# Substitutions in a nanobody designed against an N-acetyltransferase domain

## The target and the site

The target is an N-acetyltransferase domain-containing protein, and the sequence used here may represent just one domain of it.

Target sequence: MIKFISADDVLPLRNTILREGRLTLDECRFKGDDGESAFHLGYYAGDELVCVASFHLQQHPEFEGAGYQLRGMATAATYQGKGIGNQLVNFAIVYMRGQKVNYVWCNARKVAAKFYASLGFEIISEEFDIPGIGPHYVMYLKIQ

The binder is a nanobody (VHH) of 112 residues.

Starting design: EVQLVESGGGLVQAGGSLRLSCVASGITISGHLLAWYRQPPGNERDWVATIKGRSIKYADSVKGRFTVSRDNAKNTLYLQMNSLEPEDTATYYCWDVYIDIWGQGTLVTVSS

A model of the two together, with the target as the first chain:
């Protein structure tokens, strides 16, 4: 079941999945998580929150119009590979289409590029490395 | 550990100049997509300029007056602002788009 959740609710999975549990919860916050137009989604398996993603209204400097940055996409290890992330991002795309949003973009890990490509995202940058995290691309989806 | 720190803001008269610096620590910014944004009082952040490799783009409102440069040896992004106008009053932020880190901002006030 997909729900809109709070900025605080996403922090445990961000830490566990994206930071290997090495940070405090406060250190997992992103600038803009509490922004007026920011929203956060969670996928619940029963009462367990198993997938999260955050969306900040943030124009990419190479594109015009209203754009959302997808940040902090994280799925619990035992629930990965089950299409849960696809469902959550598709829900977000439908929501953003209804809000007259022009595009969504993310800094995608290289190992996740196929996931975003299956949703219609395109690679728009050369590969770049984030120290301690690994290779990435900027990926982009126009919302029509 | 990874930080971007802006400096060089202050009070300046219209027609004056300022040079802003954005110093990166904990990461090398050479080759990154970097941007300057500004937030006027009571308004949203507006794009100012972008640098990617040797390609530099400017917002129409600053073109010809502002110049972006990067000093890779000092790990620093610069914004040279000339012919300042009161409408340029804002907090200026640098953003490393690839690593998704913003600086804390530096305030520029242009008096008439």
């Amino acid at each position: 079941m997909i729900k809109f959740i709070s900025a605080d609710d996403v922090l445990p999975l961000r830490n566990t999945i994206l930071r290997e549990g090495r940070l405090t919860l406060d250190e997992c916050r992103f600038k803009g998580d509490d922004g007026e137009s920011a929203f956060h989604l969670g996928y619940y398996a029963g009462d367990e929150l198993v997938c999260v993603a955050s969306f900040h209204l943030q124009q990419h400097p190479e594109f015009e119009g209203a754009g959302y940055q997808l940040r902090g996409m994280a799925t619990a290890a035992t629930y990965q590979g089950k299409g849960i992330g696809n469902q959550l991002v598709n829900f977000a795309i439908v929501y953003m289409r209804g809000q007259k949003v022009n595009y969504v973009w993310c800094n995608a890990r290289k190992v996740a590029a196929k996931f975003y490509a299956s949703l219609g995202f395109e690679i728009i940058s050369e590969e770049f490395d984030i120290p301690g995290i690994g290779p990435h691309y900027v990926m982009y989806l126009k919302i029509q | 550990e990874v930080q971007l720190v802006e400096s060089g803001g202050g009070l300046v008269q219209a027609g004056g100049s300022l040079r802003l610096s954005c110093v990166a620590s904990g990461i090398t910014i050479s080759g990154h997509l970097l941007a300057w944004y500004r937030q006027p009082p009571g308004n949203e952040r507006d794009w100012v300029a972008t640098i990617k490799g040797r390609s530099i783009k400017y917002a129409d409102s600053v073109k010809g007056r502002f110049t972006v440069s990067r000093d890779n040896a000092k790990n620093t992004l610069y914004l040279q602002m000339n012919s300042l106008e009161p409408e340029d009053t804002a907090t200026y932020y640098c953003w490393d788009v690839y690593i998704d880190i913003w600086g804390q901002g530096t305030l520029v006030t242009v008096s008439s």

Numbering runs sequentially along each chain and follows no antibody scheme. All structures, and every gain, loss or tie in binding, are computational estimates rather than measurements.

The site combines strands and loops. The target's strands supply Gln69, Arg71, Trp105, Asn107, Phe128, Ile130 and Val138. Its loops supply Lys31, the stretch from Gln58 to Glu62, Ile124, Ser125 and Pro131.

In the starting design, the binder's CDR3 runs along the strand residues, while its Ala35, Thr50, Trp95 and Val97 gather around the target's Pro61. In the framework, the binder's Tyr37 hydrogen-bonds to the backbone of the target's Gln59. Each candidate makes one substitution in the working design, meaning the best design so far, and is compared with it.

## Candidate 1: Thr50 to Met

Carrying Thr50 to Met in CDR2, the nanobody is predicted to be a much stronger binder than the starting design. Threonine rests against the target's Pro61, whereas methionine also reaches Glu62. A longer, flexible, nonpolar side chain can cover the proline ring and the carbon stem of the glutamate, which probably accounts for the gain. Met50 enters the working design.

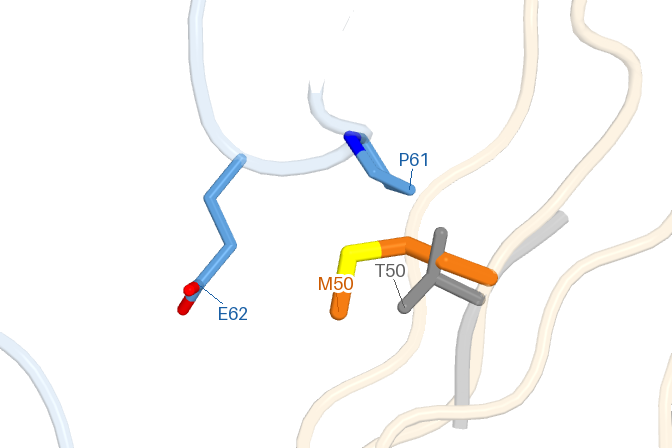
Thr50 to Met beside the target's Pro61 and Glu62, with the old side chain in gray, the new one in orange and target residues in blue. Only one of the repeated predictions is pictured each time, with dashes for its possible hydrogen bonds; a bond that most other predictions lack is treated as absent in the text.

## Candidate 2: Asp100 to Thr

With Asp100 to Thr in CDR3, the variant is expected to bind the target less well. Aspartate hydrogen-bonds to the target's Gln69 and forms a salt bridge with Arg71. Threonine hydrogen-bonds to Gln69 and Asn107 but, being uncharged, merely leans on Arg71. Elsewhere, the binder's Leu33 gains contact with the target's Pro61, and Tyr37 loses a hydrogen bond to the target's Gln59. The new contacts apparently cannot make up for the charge pair. Asp100 stays.

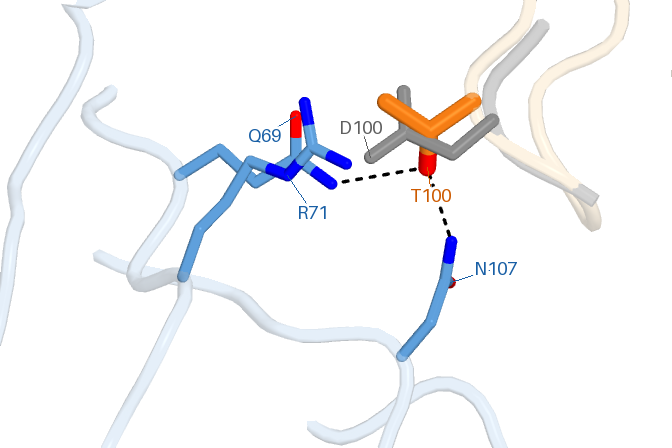
Asp100 to Thr, shown with the target's Gln69, Arg71 and Asn107.

## Candidate 3: Ile27 to Trp

Predicted binding strength for the Ile27 to Trp variant is higher than for the working design. Isoleucine at this CDR1 position touches the target's Pro131, yet tryptophan makes no lasting contact with the target, so the contacts do not explain the improvement. Trp27 is carried forward alongside Met50.

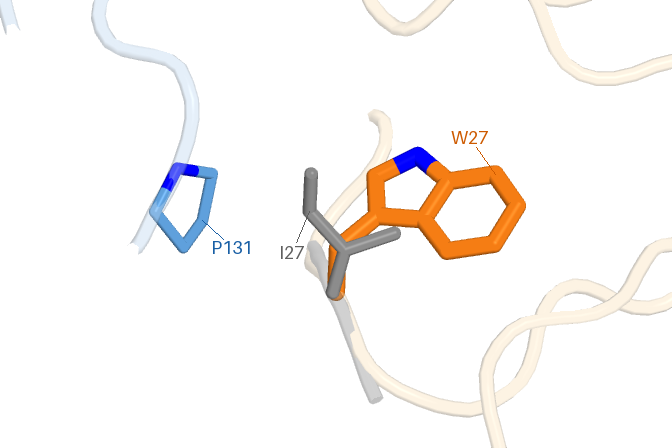
Ile27 to Trp, shown with the target's Pro131.

## Candidate 4: Ile99 to Leu

The Ile99 to Leu substitution in CDR3 is neutral for modelled binding. Isoleucine lies against the target's Ile130, while leucine, the same size but branched farther out, lies against Pro131. This looks like an even exchange of one nonpolar contact for another. The working design keeps Ile99.

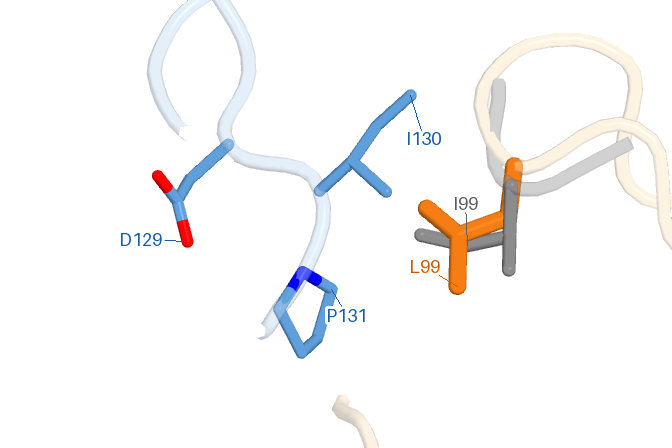
Ile99 to Leu near the target's Asp129, Ile130 and Pro131.

## Candidate 5: Leu33 to Glu

Carrying Leu33 to Glu in CDR1, the nanobody is predicted to be a weaker binder than the working design. Leucine sits against the target's Pro61 and Glu62. Glutamate touches only Glu62 and brings like charges together, and the binder's Met50 loses its own contact with that residue. Poorer packing is a likely cause, with repulsion perhaps adding to it. Leu33 stays.

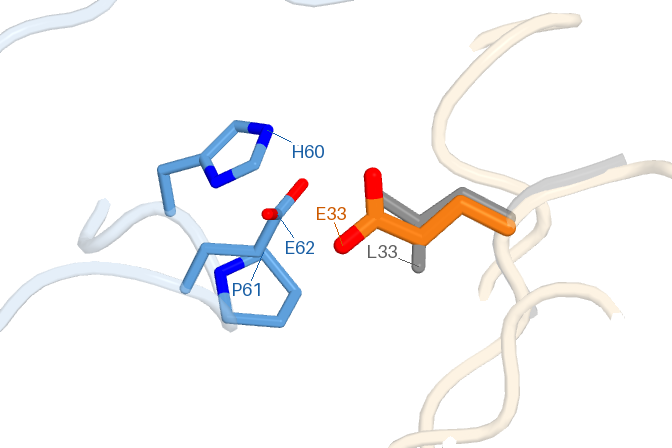
Leu33 to Glu beside the target's His60, Pro61 and Glu62.

## Candidate 6: Tyr98 to Phe

With Tyr98 to Phe in CDR3, the variant is expected to bind less well. Tyrosine packs against the target's Phe128 and Val138, and its backbone hydrogen-bonds to Asn107. Phenylalanine keeps the packing and also touches Ser125, but the backbone bond disappears. Since only a side-chain hydroxyl has been removed, that loss must be indirect, perhaps through a shift in how the ring sits. Tyr98 is retained.

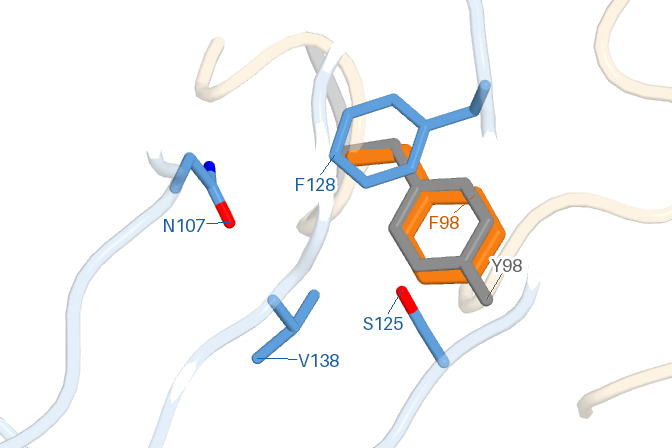
Tyr98 to Phe among the target's Asn107, Ser125, Phe128 and Val138.

## Candidate 7: Tyr98 to Trp

Computed binding strength for the Tyr98 to Trp variant is about level with the working design. Tryptophan contacts the target's Glu126 and Phe128, giving up Val138 and the backbone bond to Asn107. That bond is therefore not indispensable, and the broader ring may compensate for it. With no gain, Tyr98 remains.

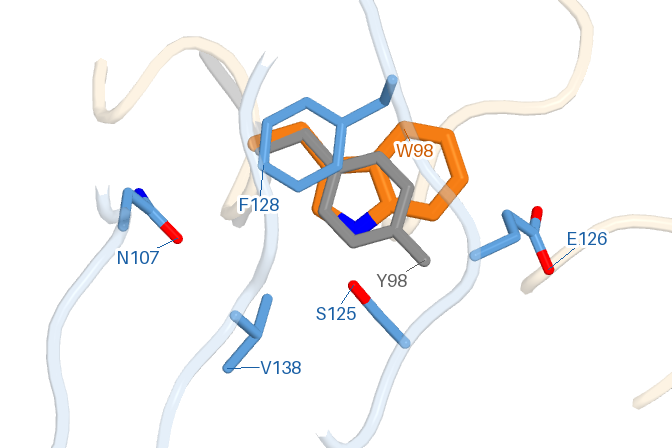
Tyr98 to Trp, shown with the target's Asn107, Ser125, Glu126, Phe128 and Val138.

## Candidate 8: Leu33 to Ile

The Leu33 to Ile substitution greatly hurts predicted binding. Isoleucine keeps leucine's contact with the target's Glu62 but loses Pro61, and the binder's Tyr37 loses a hydrogen bond to the target's Gln59. These side chains are isomers, so shape appears to matter: branching next to the backbone may seat the binder poorly against this loop. Leu33 is kept.

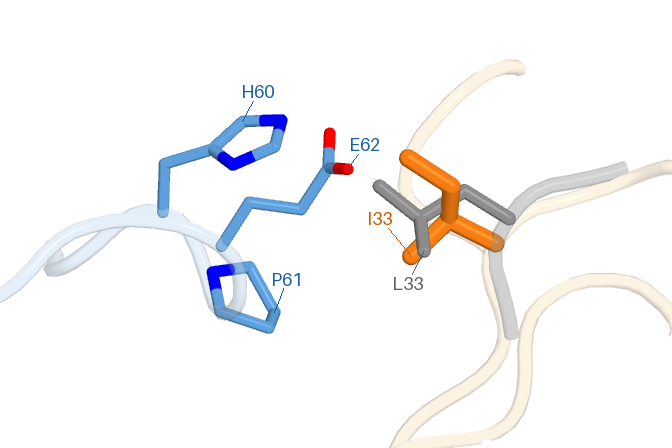
Leu33 to Ile beside the target's His60, Pro61 and Glu62.

## Candidate 9: Tyr98 to Leu

Carrying Tyr98 to Leu, the nanobody is predicted to be a far weaker binder. Of tyrosine's partners on the target, leucine retains only Phe128. The losses spread: the binder's Tyr37 gives up a hydrogen bond to the target's Gln59, Met50 leaves the target's Glu62, and Val97 leaves the target's Trp105. A broad aromatic ring seems to steady the interface in a way that a smaller aliphatic group cannot. Tyr98 stays.

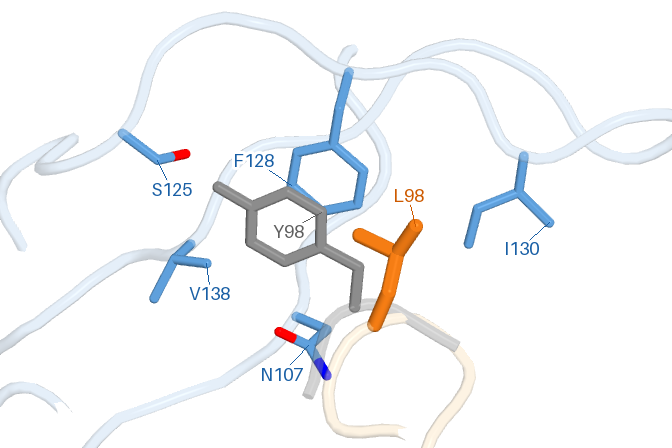
Tyr98 to Leu, shown with the target's Asn107, Ser125, Phe128, Ile130 and Val138.

## Candidate 10: Val97 to Asn

With Val97 to Asn in CDR3, the variant is expected to bind much less well. Valine nestles against the target's Pro61 and Trp105 while its backbone hydrogen-bonds to Asn107. Asparagine preserves only the backbone bond, probably because a polar amide is a poor match for those ring surfaces.

Other contacts rearrange too. The binder's Tyr37 trades a hydrogen bond to the target's Gln59 for packing on Gln58, and Met50 loses the target's Glu62. The binder's Glu44 gains hydrogen bonds to the target's Ser37, and Arg45 moves away from the like-charged target Lys31, but these changes evidently fall short. Val97 is retained.

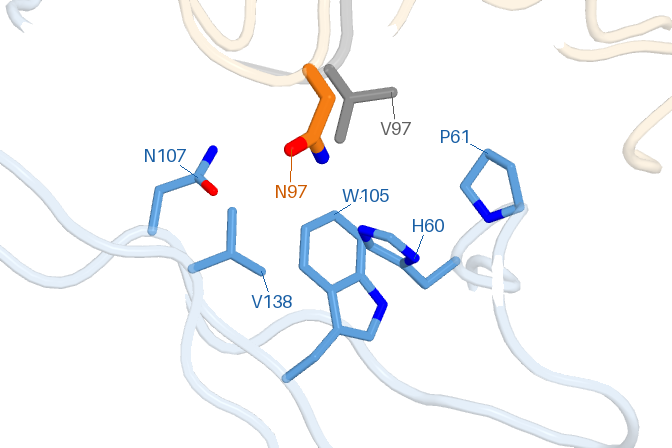
Val97 to Asn among the target's His60, Pro61, Trp105, Asn107 and Val138.

## Candidate 11: Tyr98 to Asp

Predicted binding strength for the Tyr98 to Asp variant is far below that of the working design. No reliable bound arrangement emerges, so there are no new contacts to read. A small charged group is plausibly ill suited to the surface of the target's Phe128 and Val138, which tyrosine covers. Tyr98 remains.

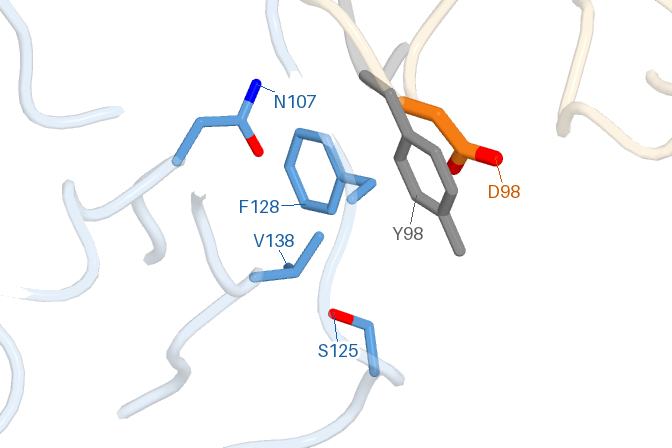
Tyr98 to Asp, shown with the target's Asn107, Ser125, Phe128 and Val138.

## Candidate 12: Asp100 to Thr

The Asp100 to Thr substitution, now made with Trp27 present, greatly hurts modelled binding. Threonine again hydrogen-bonds to the target's Gln69 and Asn107 and touches Arg71 without a salt bridge. The binder's Tyr37 again loses a hydrogen bond to the target's Gln59, and this time Lys52 also loses its salt bridge with the target's Glu62, which may explain the larger drop. Asp100 stays.

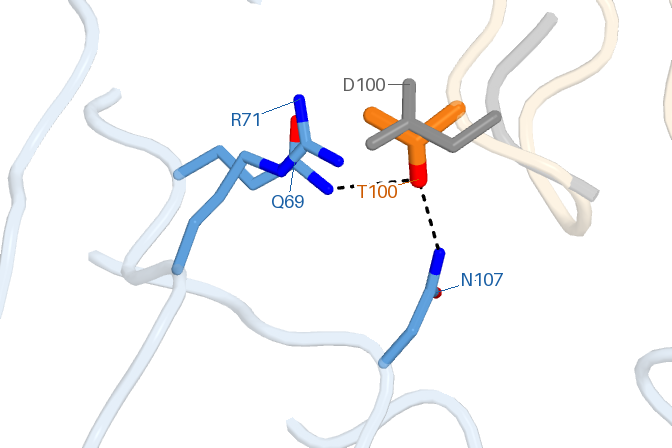
Asp100 to Thr near the target's Gln69, Arg71 and Asn107.

## Candidate 13: Ile99 to Lys

Carrying Ile99 to Lys, the nanobody is predicted to be a weaker binder. Where isoleucine packs against the target's Ile130, lysine only grazes Ile130 and Pro131. It has the length to reach them, but its charged tip probably favors water over this nonpolar patch. Ile99 is kept.

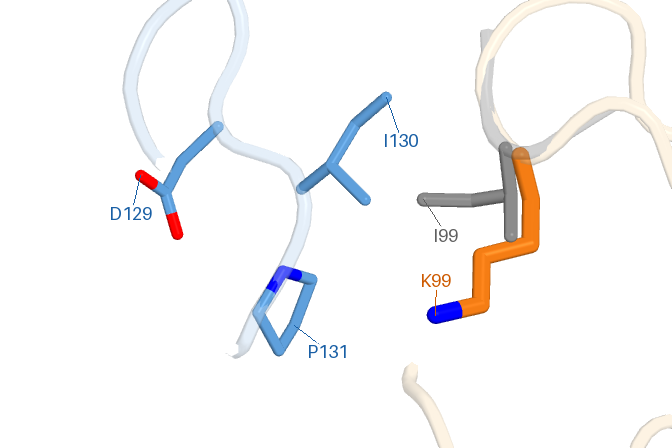
Ile99 to Lys near the target's Asp129, Ile130 and Pro131.

## Candidate 14: Leu33 to Arg

With Leu33 to Arg, the variant is expected to bind much less well. A positive charge might seem a natural partner for the target's Glu62, but the complex cannot be modelled with confidence. One possibility is that arginine does not fit where leucine meets the target's Pro61 and Glu62. Leu33 stays.

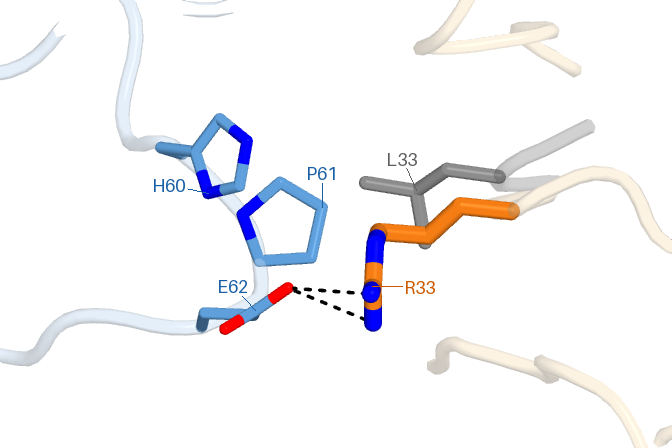
Leu33 to Arg, shown with the target's His60, Pro61 and Glu62.

## Candidate 15: Leu33 to Phe

Computed binding strength for the Leu33 to Phe variant is far lower than for the working design. Phenylalanine keeps leucine's contacts with the target's Pro61 and Glu62 and adds His60. However, the binder's Met50 loses the target's Glu62, while Arg45 moves away from the target's Lys31. The bulky ring may crowd the loop and shift the binder, so touching more residues need not mean fitting better. Leu33 is retained.

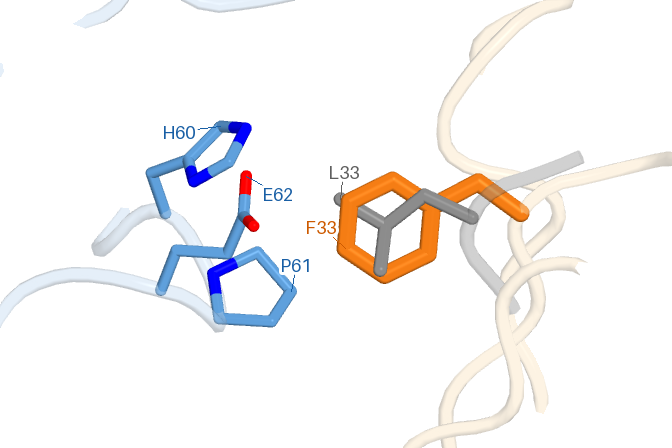
Leu33 to Phe beside the target's His60, Pro61 and Glu62.

## Candidate 16: Ile99 to Met

The Ile99 to Met substitution helps predicted binding. Methionine packs against the target's Ile130 and Pro131 together, whereas isoleucine reaches only the first and leucine only the second. It offers reach like lysine's without the charge, which probably lets it settle across the patch. Met99 joins Trp27 and Met50 in the working design.

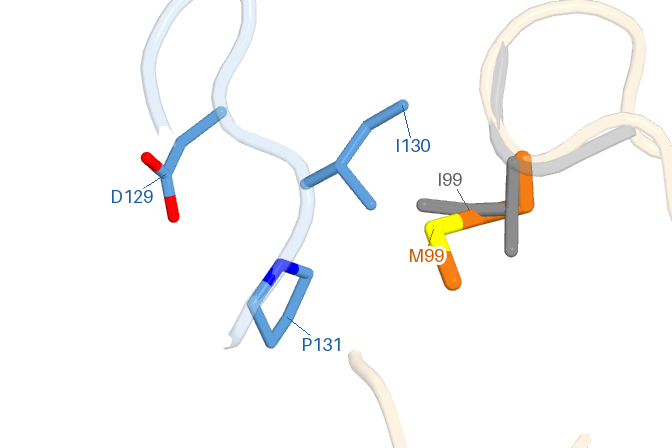
Ile99 to Met near the target's Asp129, Ile130 and Pro131.

## Candidate 17: Tyr98 to Ser

Carrying Tyr98 to Ser, the nanobody is predicted to be a far weaker binder. Tyrosine now contacts the target's Ser125, Phe128 and Val138 and keeps its backbone bond to Asn107, but serine touches only Phe128. Elsewhere, the binder's Trp47 meets the target's Gln59, and Glu44 approaches the like-charged target Glu36. A hydroxyl without the ring appears unable to fill this position. Tyr98 stays.

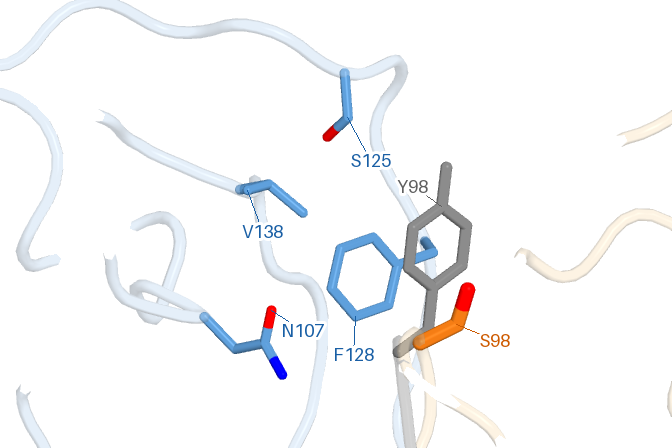
Tyr98 to Ser among the target's Asn107, Ser125, Phe128 and Val138.

## Candidate 18: Tyr98 to Asp

With Tyr98 to Asp, now alongside Met99, the variant is again expected to bind much less well. As before, no dependable pose is found. Better packing next door apparently cannot replace the ring that covers the target's Ser125, Phe128 and Val138. Tyr98 is kept.

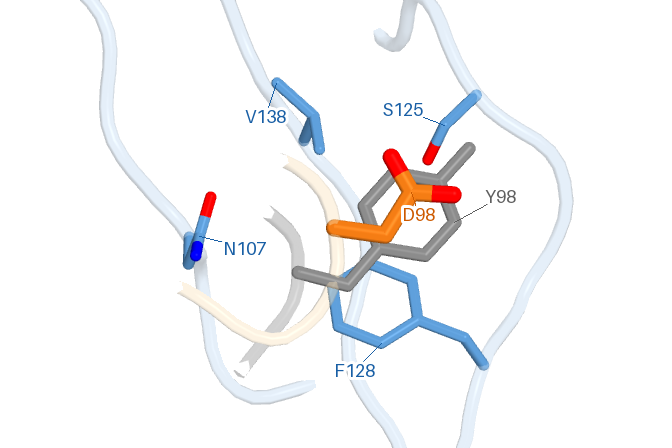
Tyr98 to Asp, shown with the target's Asn107, Ser125, Phe128 and Val138.

## The final design

The best design overall is candidate 16, which combines Thr50 to Met, Ile27 to Trp and Ile99 to Met. It is predicted to bind far better than the starting design, and its interface is modelled with confidence.

Final design: EVQLVESGGGLVQAGGSLRLSCVASGWTISGHLLAWYRQPPGNERDWVAMIKGRSIKYADSVKGRFTVSRDNAKNTLYLQMNSLEPEDTATYYCWDVYMDIWGQGTLVTVSS

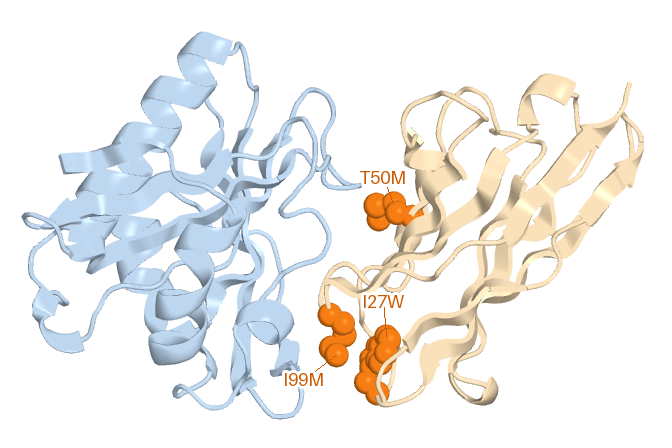
The whole final complex, with the target in pale blue, the binder in pale orange and the side chains that differ from the start as orange spheres.

## What this target wants from a binder

The predictions favor close, mostly nonpolar packing around the target's Pro61, Glu62 and Trp105. On the binder, that means methionine at 50, leucine at 33 and valine at 97, supported by Ala35, Tyr37, Trp47 and Trp95, which were not varied.

Along the strands, they favor a large aromatic residue at binder position 98 over the target's Phe128, with tyrosine and tryptophan about equal and phenylalanine behind. Position 99 does best with a long, flexible, uncharged side chain spanning the target's Ile130 and Pro131, and position 100 with aspartate paired to the target's Arg71. Tryptophan is favored at 27, though direct contact does not explain why.

The predictions argue against charge at binder positions 33, 98 and 99, a polar amide at 97, a nonaromatic residue at 98 and loss of the negative charge at 100. At position 33, they disfavor even nonpolar replacements that alter leucine's branching or add bulk.